A tryptophan near the start of the target chain marks one edge of this binding site, which also offers a short helix, loops bearing acidic side chains, and a few hydrophobic strand residues. The target is a HIT domain-containing protein from Microbacteriaceae, possibly one domain of a longer chain, and its partner is a 65-residue minibinder.

Target sequence: MWWSENEWAALTDPLTCGMCADAHLDENEHSTLVASTATTHVRIARNQAHRGYCIVILREHVTDVGELSPEQLSAFWADAQRAGRAIQAVFDPRKIDYLVMGHRMPHLHCHVFPQHSSDDPKRNVDISDRSDDHSPLALREDARTLRHSWDEQSSSAG

Starting binder: MEDKYFGVSEKNALQYIAYAASLRGLTFDPKYKDNIVAEELEAFVILTYTTPEGEEVPILVPKGY

Predicted starting complex, target first:
């Protein structure tokens, strides 16, 4: 069954959205801040079952990709791409999957989800697999490393 | 033992409520933290603060992204 009318209204309302409240924080229950741009916050997830897993969160409360202007869409995707490049440089995955969903948390965000040589490519992505949650201390170290890599990805303007 | 907020730490619960109150032009003084009630649903926790004046300030905190 889908969310009740009241539940769905509350999930989509910026006044009651928890992601609006925590996406900018240095640390929260789910993730640690790596970088911020004018458009997004980029966070490394505490769930590291797929090492390097990050979340690119739109700063503005928008709940559907179809509501973005071309300029917002371009900036959002540029930040996701930059995150993917930073992850590639640090964690060397075989592939990076980019997933935009929103049925559990409608506030627009992109999962940047690495696949490694140990992963089974014949299985669908499972973002709920929590087999390897990192401590806040370990995650801070990962975030610092990833921020350094992120800073290096911006210089290729051409 | 201290699952008062269903996996949301007290520090973060206060932070969520302060943010939600500020959006409504209200203030949150931590001495009123006992006015915060939590409800657990499958994918999120609802935190609701009631001001001393009786105004309700809800916010939905996801259990994961």

Every structure and every effect on binding described here comes from computation, not from experiment. Each design makes substitutions in the running best and is compared with it, beginning with the starting binder.

## Design 1: Y16N and P58R

Problem: The binder's Tyr16, in its first helix, rests against the target's Gly18, Ala21 and Asp22 and hydrogen bonds to Asp22. Its Pro58, in the third strand, touches the target's Thr16. What do Y16N and P58R do together?

Solution: The modelled interaction gets much weaker, and the binder cannot be placed reliably. Asparagine may be too short to replace tyrosine, but either substitution could be responsible.

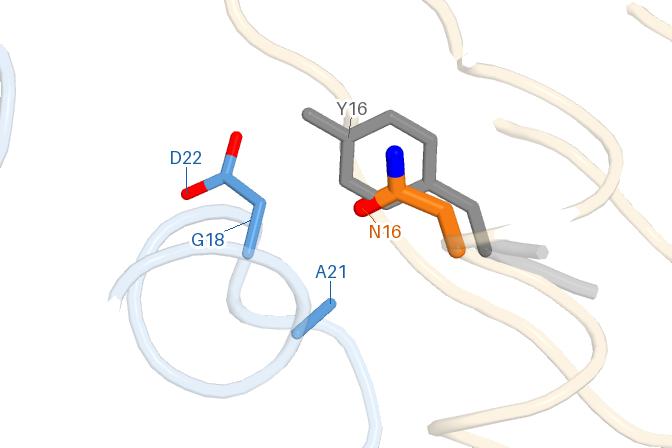
Y16N beside the target's Gly18, Ala21 and Asp22, with the old side chain gray, the new one orange and target residues blue. Only one of the repeated predictions is pictured each time, with dashes for its possible hydrogen bonds; the discussion ignores those that don't recur across predictions.

## Design 2: Y16T

Problem: Threonine, like tyrosine, has a hydroxyl. How does Y16T alone fare against the target's Gly18, Ala21 and Asp22?

Solution: It is expected to reduce affinity sharply, and no dependable pose emerges. Threonine's hydroxyl sits close to the backbone, probably out of reach of Asp22.

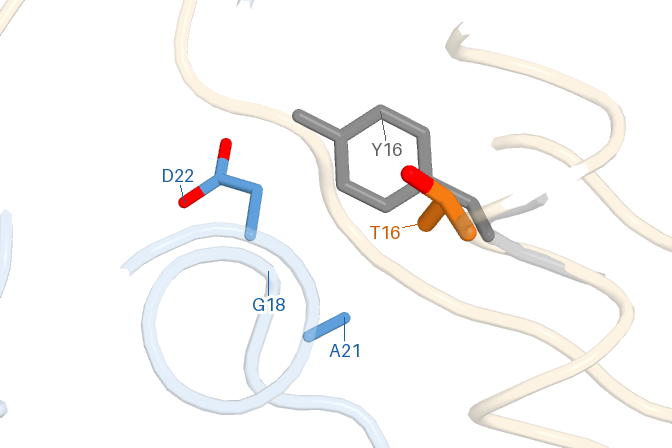
Y16T with the target's Gly18, Ala21 and Asp22.

## Design 3: Y16E and Y19L

Problem: One helical turn beyond Tyr16, the binder's Tyr19 lies against the target's Cys20 and Ala21. What follows when Y16E and Y19L replace both rings?

Solution: The modelled interface deteriorates badly, leaving the binder's position uncertain. Glutamate may be repelled by the target's Asp22, though its effect cannot be separated from that of the leucine.

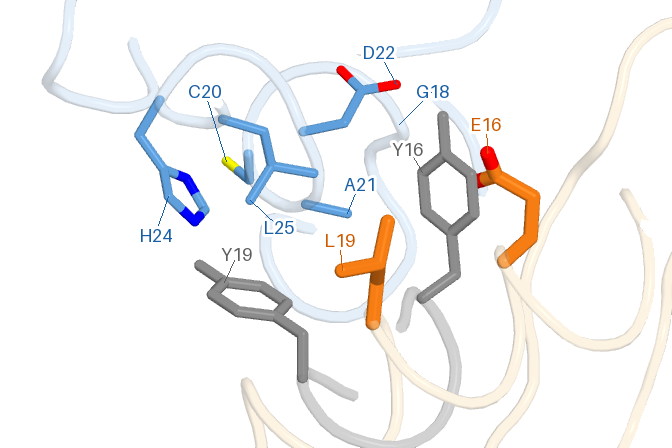
Y16E and Y19L near the target's Gly18, Cys20, Ala21 and Asp22.

## Design 4: R24E

Problem: The binder's Arg24, also in the first helix, touches the target's Leu15 and hydrogen bonds to its backbone. What does reversing the charge with R24E do?

Solution: The modelled interaction gets weaker, with no trustworthy pose to inspect. A likely reason is that arginine can donate a hydrogen bond to a backbone carbonyl, while a charged glutamate cannot.

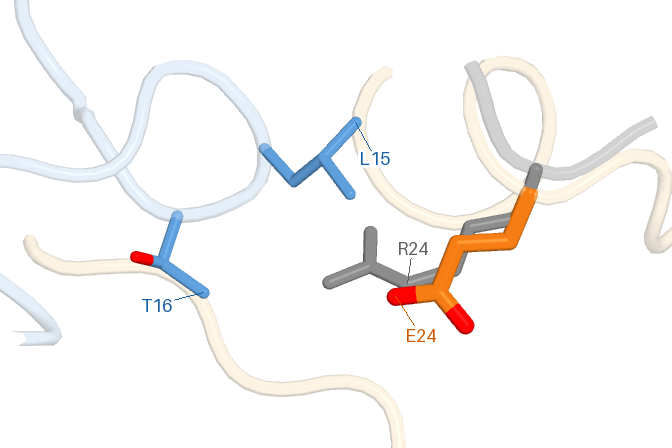
R24E beside the target's Leu15 and Thr16.

## Design 5: K63A

Problem: Lys63, in the binder's closing loop, hydrogen bonds through its backbone to the target's His30. What happens when K63A trims the side chain?

Solution: Predicted affinity stays about the same. Ala63 only grazes His30, and the binder's Pro62 loses contact with the target's Gly18, so neither contact seems essential. Lys63 is kept.

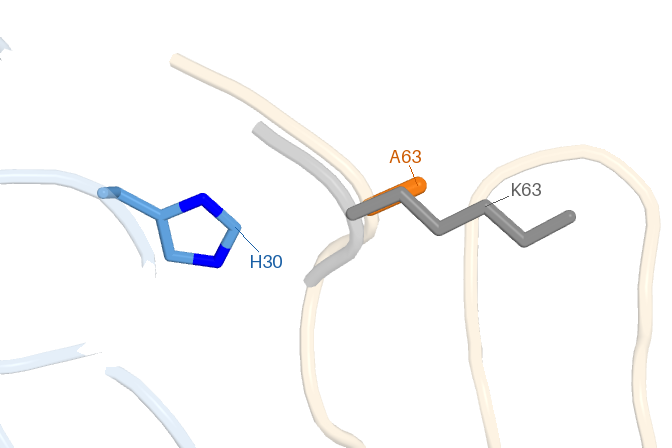
K63A next to the target's His30.

## Design 6: K63F

Problem: How does K63F, which puts a ring at the same position beside the target's His30, compare?

Solution: Again the modelled interface is essentially unchanged. Phe63 keeps the backbone hydrogen bond and adds no new contact, suggesting that this side chain contributes little. The running best stands.

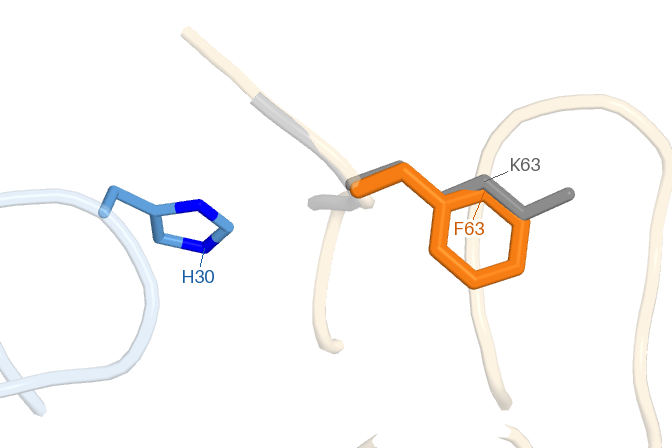
K63F next to the target's His30.

## Design 7: Y16H and F44I

Problem: Phe44, in the binder's second strand, nestles against the target's Trp3 and Leu11. What comes of pairing F44I with Y16H, at the position facing the target's Asp22?

Solution: A large drop in affinity is expected, and the model finds no convincing placement. Both side chains shrink, so contact could be lost at either patch.

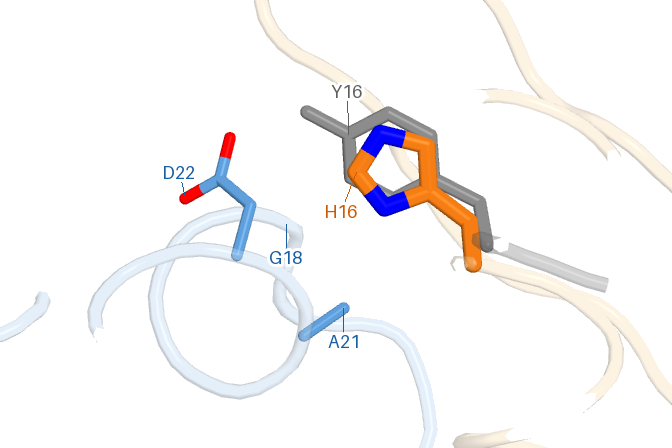
Y16H, one of the two substitutions, with the target's Gly18, Ala21 and Asp22.

## Design 8: R24Q and K63Y

Problem: The binder's Arg24 bonds to the backbone of the target's Leu15, and Lys63 bonds through its own backbone to the target's His30. What is the effect of R24Q with K63Y?

Solution: The modelled interface deteriorates, and the pose is unreliable. Since position 63 accepts alanine and phenylalanine, losing arginine is the likelier cause, although this pair does not prove it.

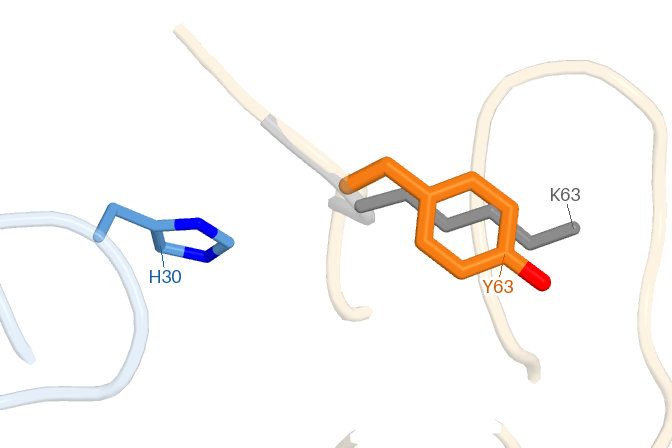
K63Y, one of the two substitutions, beside the target's His30.

## Design 9: Y16H

Problem: What does Y16H do by itself, offering the target's Gly18, Ala21 and Asp22 a smaller polar ring?

Solution: The modelled interaction becomes far weaker, again without a settled pose. Aromatic character is apparently not enough, and histidine may lack tyrosine's reach. This substitution alone could account for design 7, leaving the effect of F44I unknown.

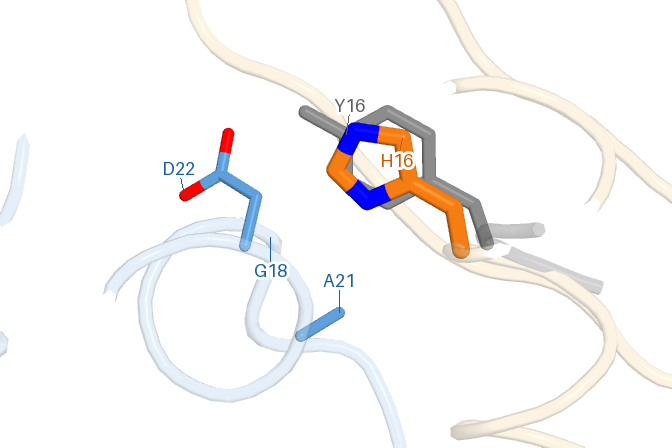
Y16H with the target's Gly18, Ala21 and Asp22.

## Design 10: F44M

Problem: F44M exchanges the ring that touches the target's Trp3 and Leu11 for a flexible hydrophobic chain. How does the interface respond?

Solution: Little changes in predicted affinity. Met44 touches both residues, so hydrophobic bulk seems sufficient here. Elsewhere, the binder's Pro62 loses the target's Gly18, and Lys63 loses its bond to the target's His30. Phe44 stays.

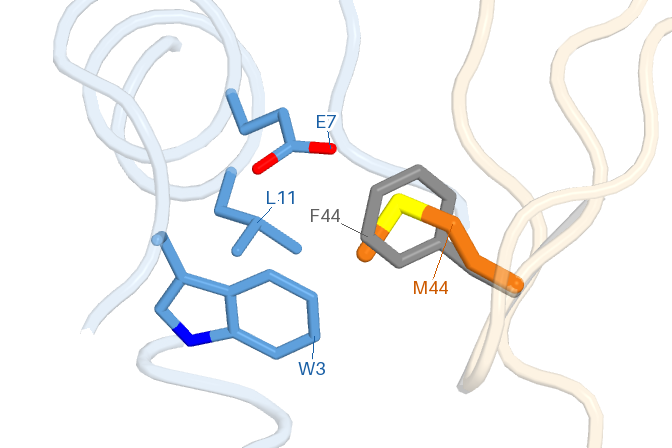
F44M among the target's Trp3, Glu7 and Leu11.

## Design 11: Y16K

Problem: What happens when Y16K replaces the ring over the target's Gly18, Ala21 and Asp22 with a long, positive side chain?

Solution: The modelled interaction holds about level. Lys16 touches Ala21 and Asp22 and forms salt bridges with the target's Asp22 and Glu29. The binder's Ser9 and Asn12 lose their hydrogen bonds to Glu29, while Asn12 picks up the target's Glu27 and Asn28, and Tyr19 reaches the target's His24.

Tyrosine and lysine are both long hydrogen-bond donors, which may explain why they suit this position when shorter or acidic residues do not. The running best keeps Tyr16.

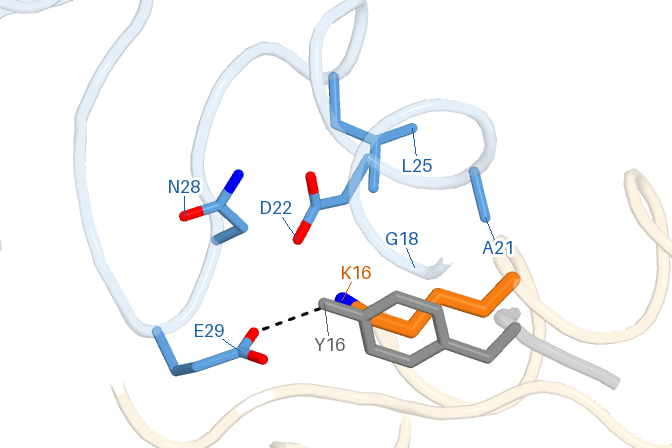
Y16K near the target's Ala21, Asp22 and Glu29.

## Design 12: Y65F

Problem: The binder's last residue, Tyr65, sits among the target's Met19, His30, Ile55 and Ile57 and hydrogen bonds to Asp22 and Asn28. What does removing its hydroxyl with Y65F do?

Solution: Expected affinity hardly moves. Phe65 lacks both hydrogen bonds and trades the target's Ile57 for His111, but keeps the other ring contacts. Packing probably matters more than the hydroxyl. Tyr65 is retained.

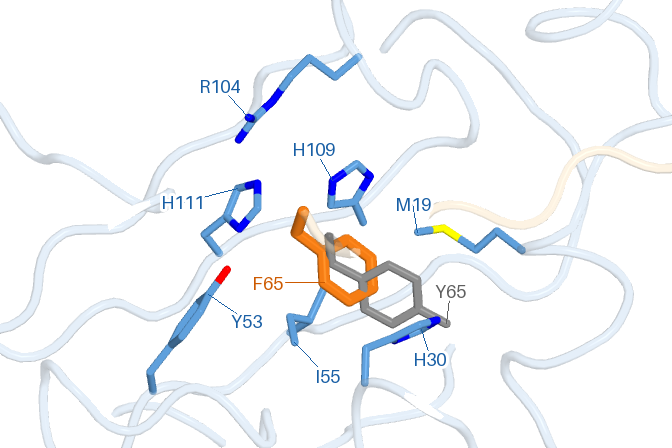
Y65F among the target's Met19, His30, Ile55 and His111.

## Design 13: A43E and G64I

Problem: In the binder's loops, Ala43 touches the target's Trp3, and Gly64 just brushes the target's His30. What do A43E and G64I bring?

Solution: The modelled interface improves, and this becomes the running best. Glu43 keeps the Trp3 contact and forms a salt bridge with the target's Arg104, while Ile64 meets the target's Ser128. The binder's Tyr65 adds contact with Asp22 and a backbone hydrogen bond to His109 on the target. Tyr19 gains the target's His24, and Lys63 loses its bond to His30.

Charge pairing and extra packing are both plausible contributors, but neither substitution is tested alone.

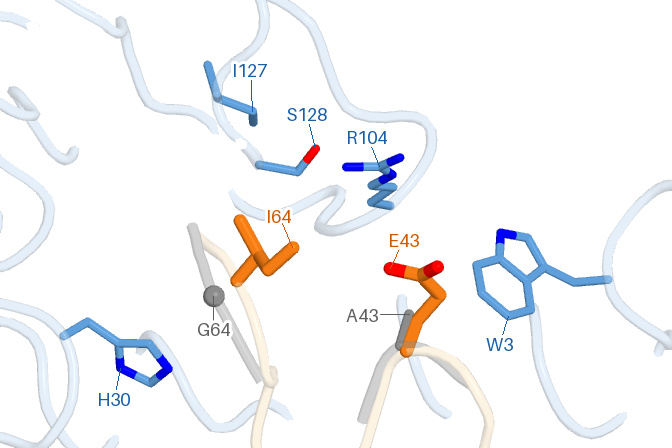
A43E and G64I with the target's Trp3, His30, Arg104 and Ser128.

## Design 14: V8I and L60E

Problem: The binder's Val8 only skims the target's Glu29. Leu60, in the third strand, lies against the target's Ala10 and Leu11 and pairs backbone to backbone with Thr16 and Gly18. How do V8I and L60E fare?

Solution: The modelled interaction gets much weaker. Ile8 remains peripheral, and Glu60 keeps the backbone bonds and Ala10 but loses Leu11. Putting a charge on a hydrophobic patch is the likely cost, though it is not isolated.

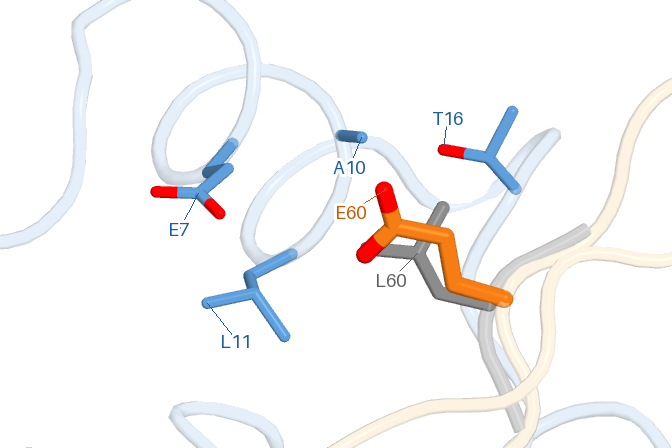
L60E, one of the two substitutions, near the target's Ala10, Leu11 and Thr16.

## Design 15: N12F and R24A

Problem: In the binder's first helix, Asn12 touches and hydrogen bonds to the target's Glu29, while Arg24 holds the target's Leu15. What results from N12F with R24A?

Solution: The pair is expected to reduce affinity greatly. Phe12 spreads over the target's Leu25, Glu27, Asn28 and Glu29 but makes no hydrogen bond. Ala24 has no lasting contact, and the binder's Gln15 loses Leu25. Broader contact on a largely polar loop apparently fails to repay the lost bonds, though either substitution could dominate.

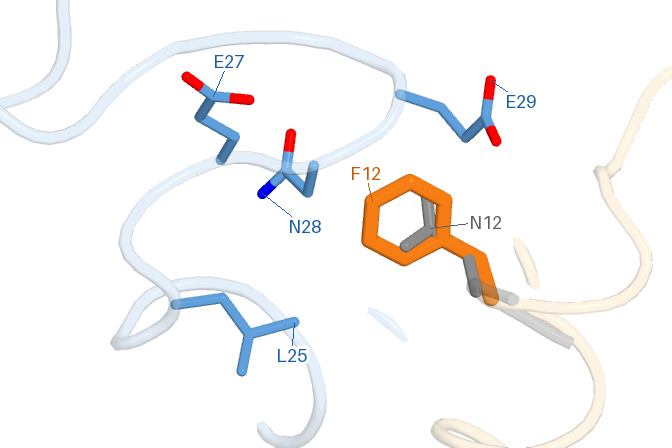
N12F, one of the two substitutions, against the target's Leu25, Glu27, Asn28 and Glu29.

## Design 16: L23A and V37T

Problem: The binder's Leu23, in the first helix, leans on the target's Leu15, while Val37, in the first strand, has no regular partner on the target. What do L23A and V37T change?

Solution: The modelled interaction gets stronger, and both substitutions enter the running best. Ala23 scarcely reaches Leu15, Thr37 stays out of the interface, and the binder's Tyr19 loses the target's His24. These contacts do not explain the gain.

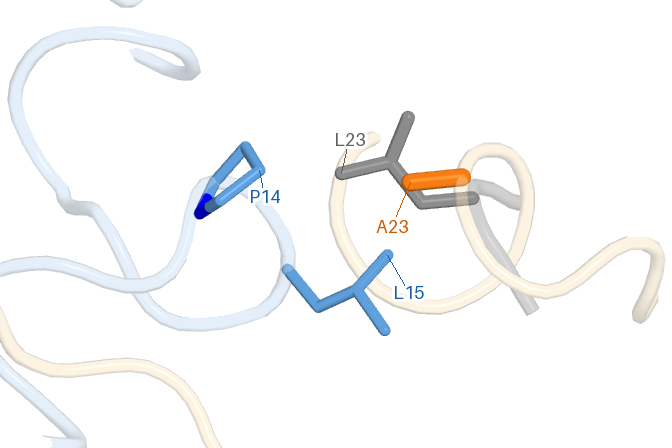
L23A, one of the two substitutions, beside the target's Pro14 and Leu15.

## Design 17: Y65A

Problem: The binder's Tyr65 now touches the target's Met19, Asp22, His30, Ile55 and Ile57, with hydrogen bonds to Asp22, Asn28 and His109. What happens with Y65A?

Solution: The modelled interface deteriorates. Ala65 gives up all those contacts, making only a backbone hydrogen bond to the target's Arg130. Since phenylalanine was tolerated earlier, the ring is probably what seats this end of the binder. Tyr65 stays.

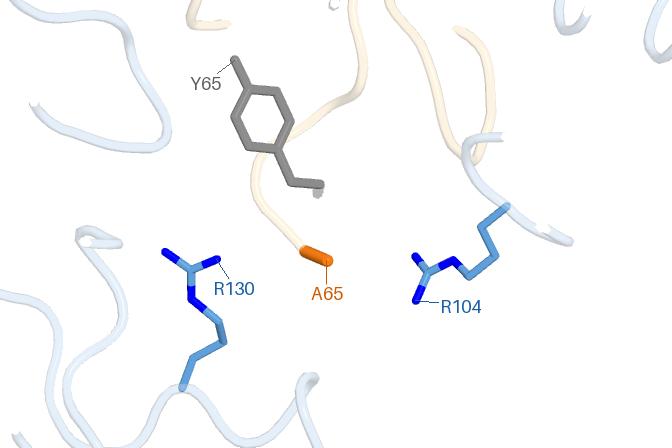
Y65A with the target's Arg104 and Arg130, the old binder laid onto the new pose.

## Design 18: L41K

Problem: Leu41 lies in a binder loop and makes no consistent contact with the target. What does L41K do?

Solution: It is expected to enhance affinity and is carried forward. Lys41 also stays clear of the target, so direct contacts offer no explanation.

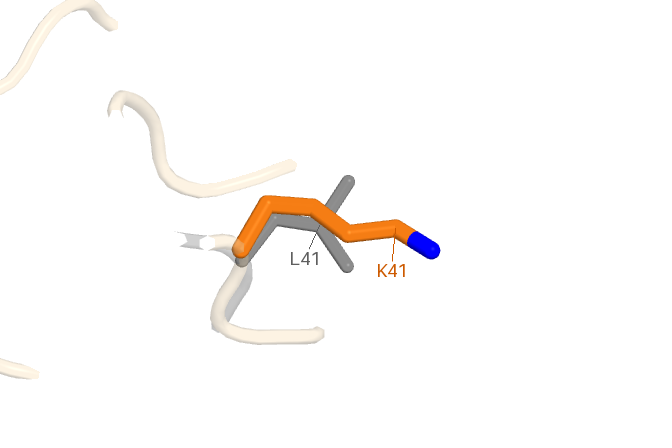
L41K, with no target residue close enough to be drawn.

## What this target wants

Design 18 is the best overall, carrying L23A, V37T, L41K, A43E and G64I. Its modelled interaction is much stronger than that of the starting binder, and its interface is predicted with confidence.

Final binder: MEDKYFGVSEKNALQYIAYAASARGLTFDPKYKDNITAEEKEEFVILTYTTPEGEEVPILVPKIY

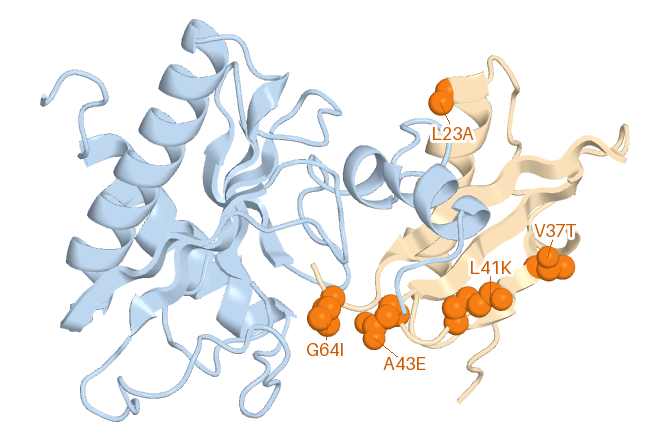
The final complex, with the target pale blue, the binder pale orange and side chains that differ from the start as orange spheres.

Along the binder's first helix, the predictions favor a long hydrogen-bond donor at position 16, tyrosine or lysine, facing the target's Asp22. They also favor Arg24 against the target's Leu15, since every design that replaces it fares worse. Ser9 and Asn12 bond to the target's Glu29, and Tyr19 covers Cys20 and Ala21, though none is tested alone.

On the strands, the predictions favor hydrophobic side chains: phenylalanine or methionine at 44 for the target's Trp3 and Leu11, and leucine at 60, whose backbone also pairs with the target. In the loops, they favor an aromatic ring at 65 and the combination of Glu43, opposite the target's Arg104, with Ile64, against its Ile127 and Ser128. Position 63 appears permissive. Ala23 with Thr37, and Lys41, are favored for reasons the contacts do not reveal.

The predictions argue against shorter side chains at 16, an acid at 24 and removal of the ring at 65. On the less direct evidence of paired substitutions, they also discourage acids at 16 and 60.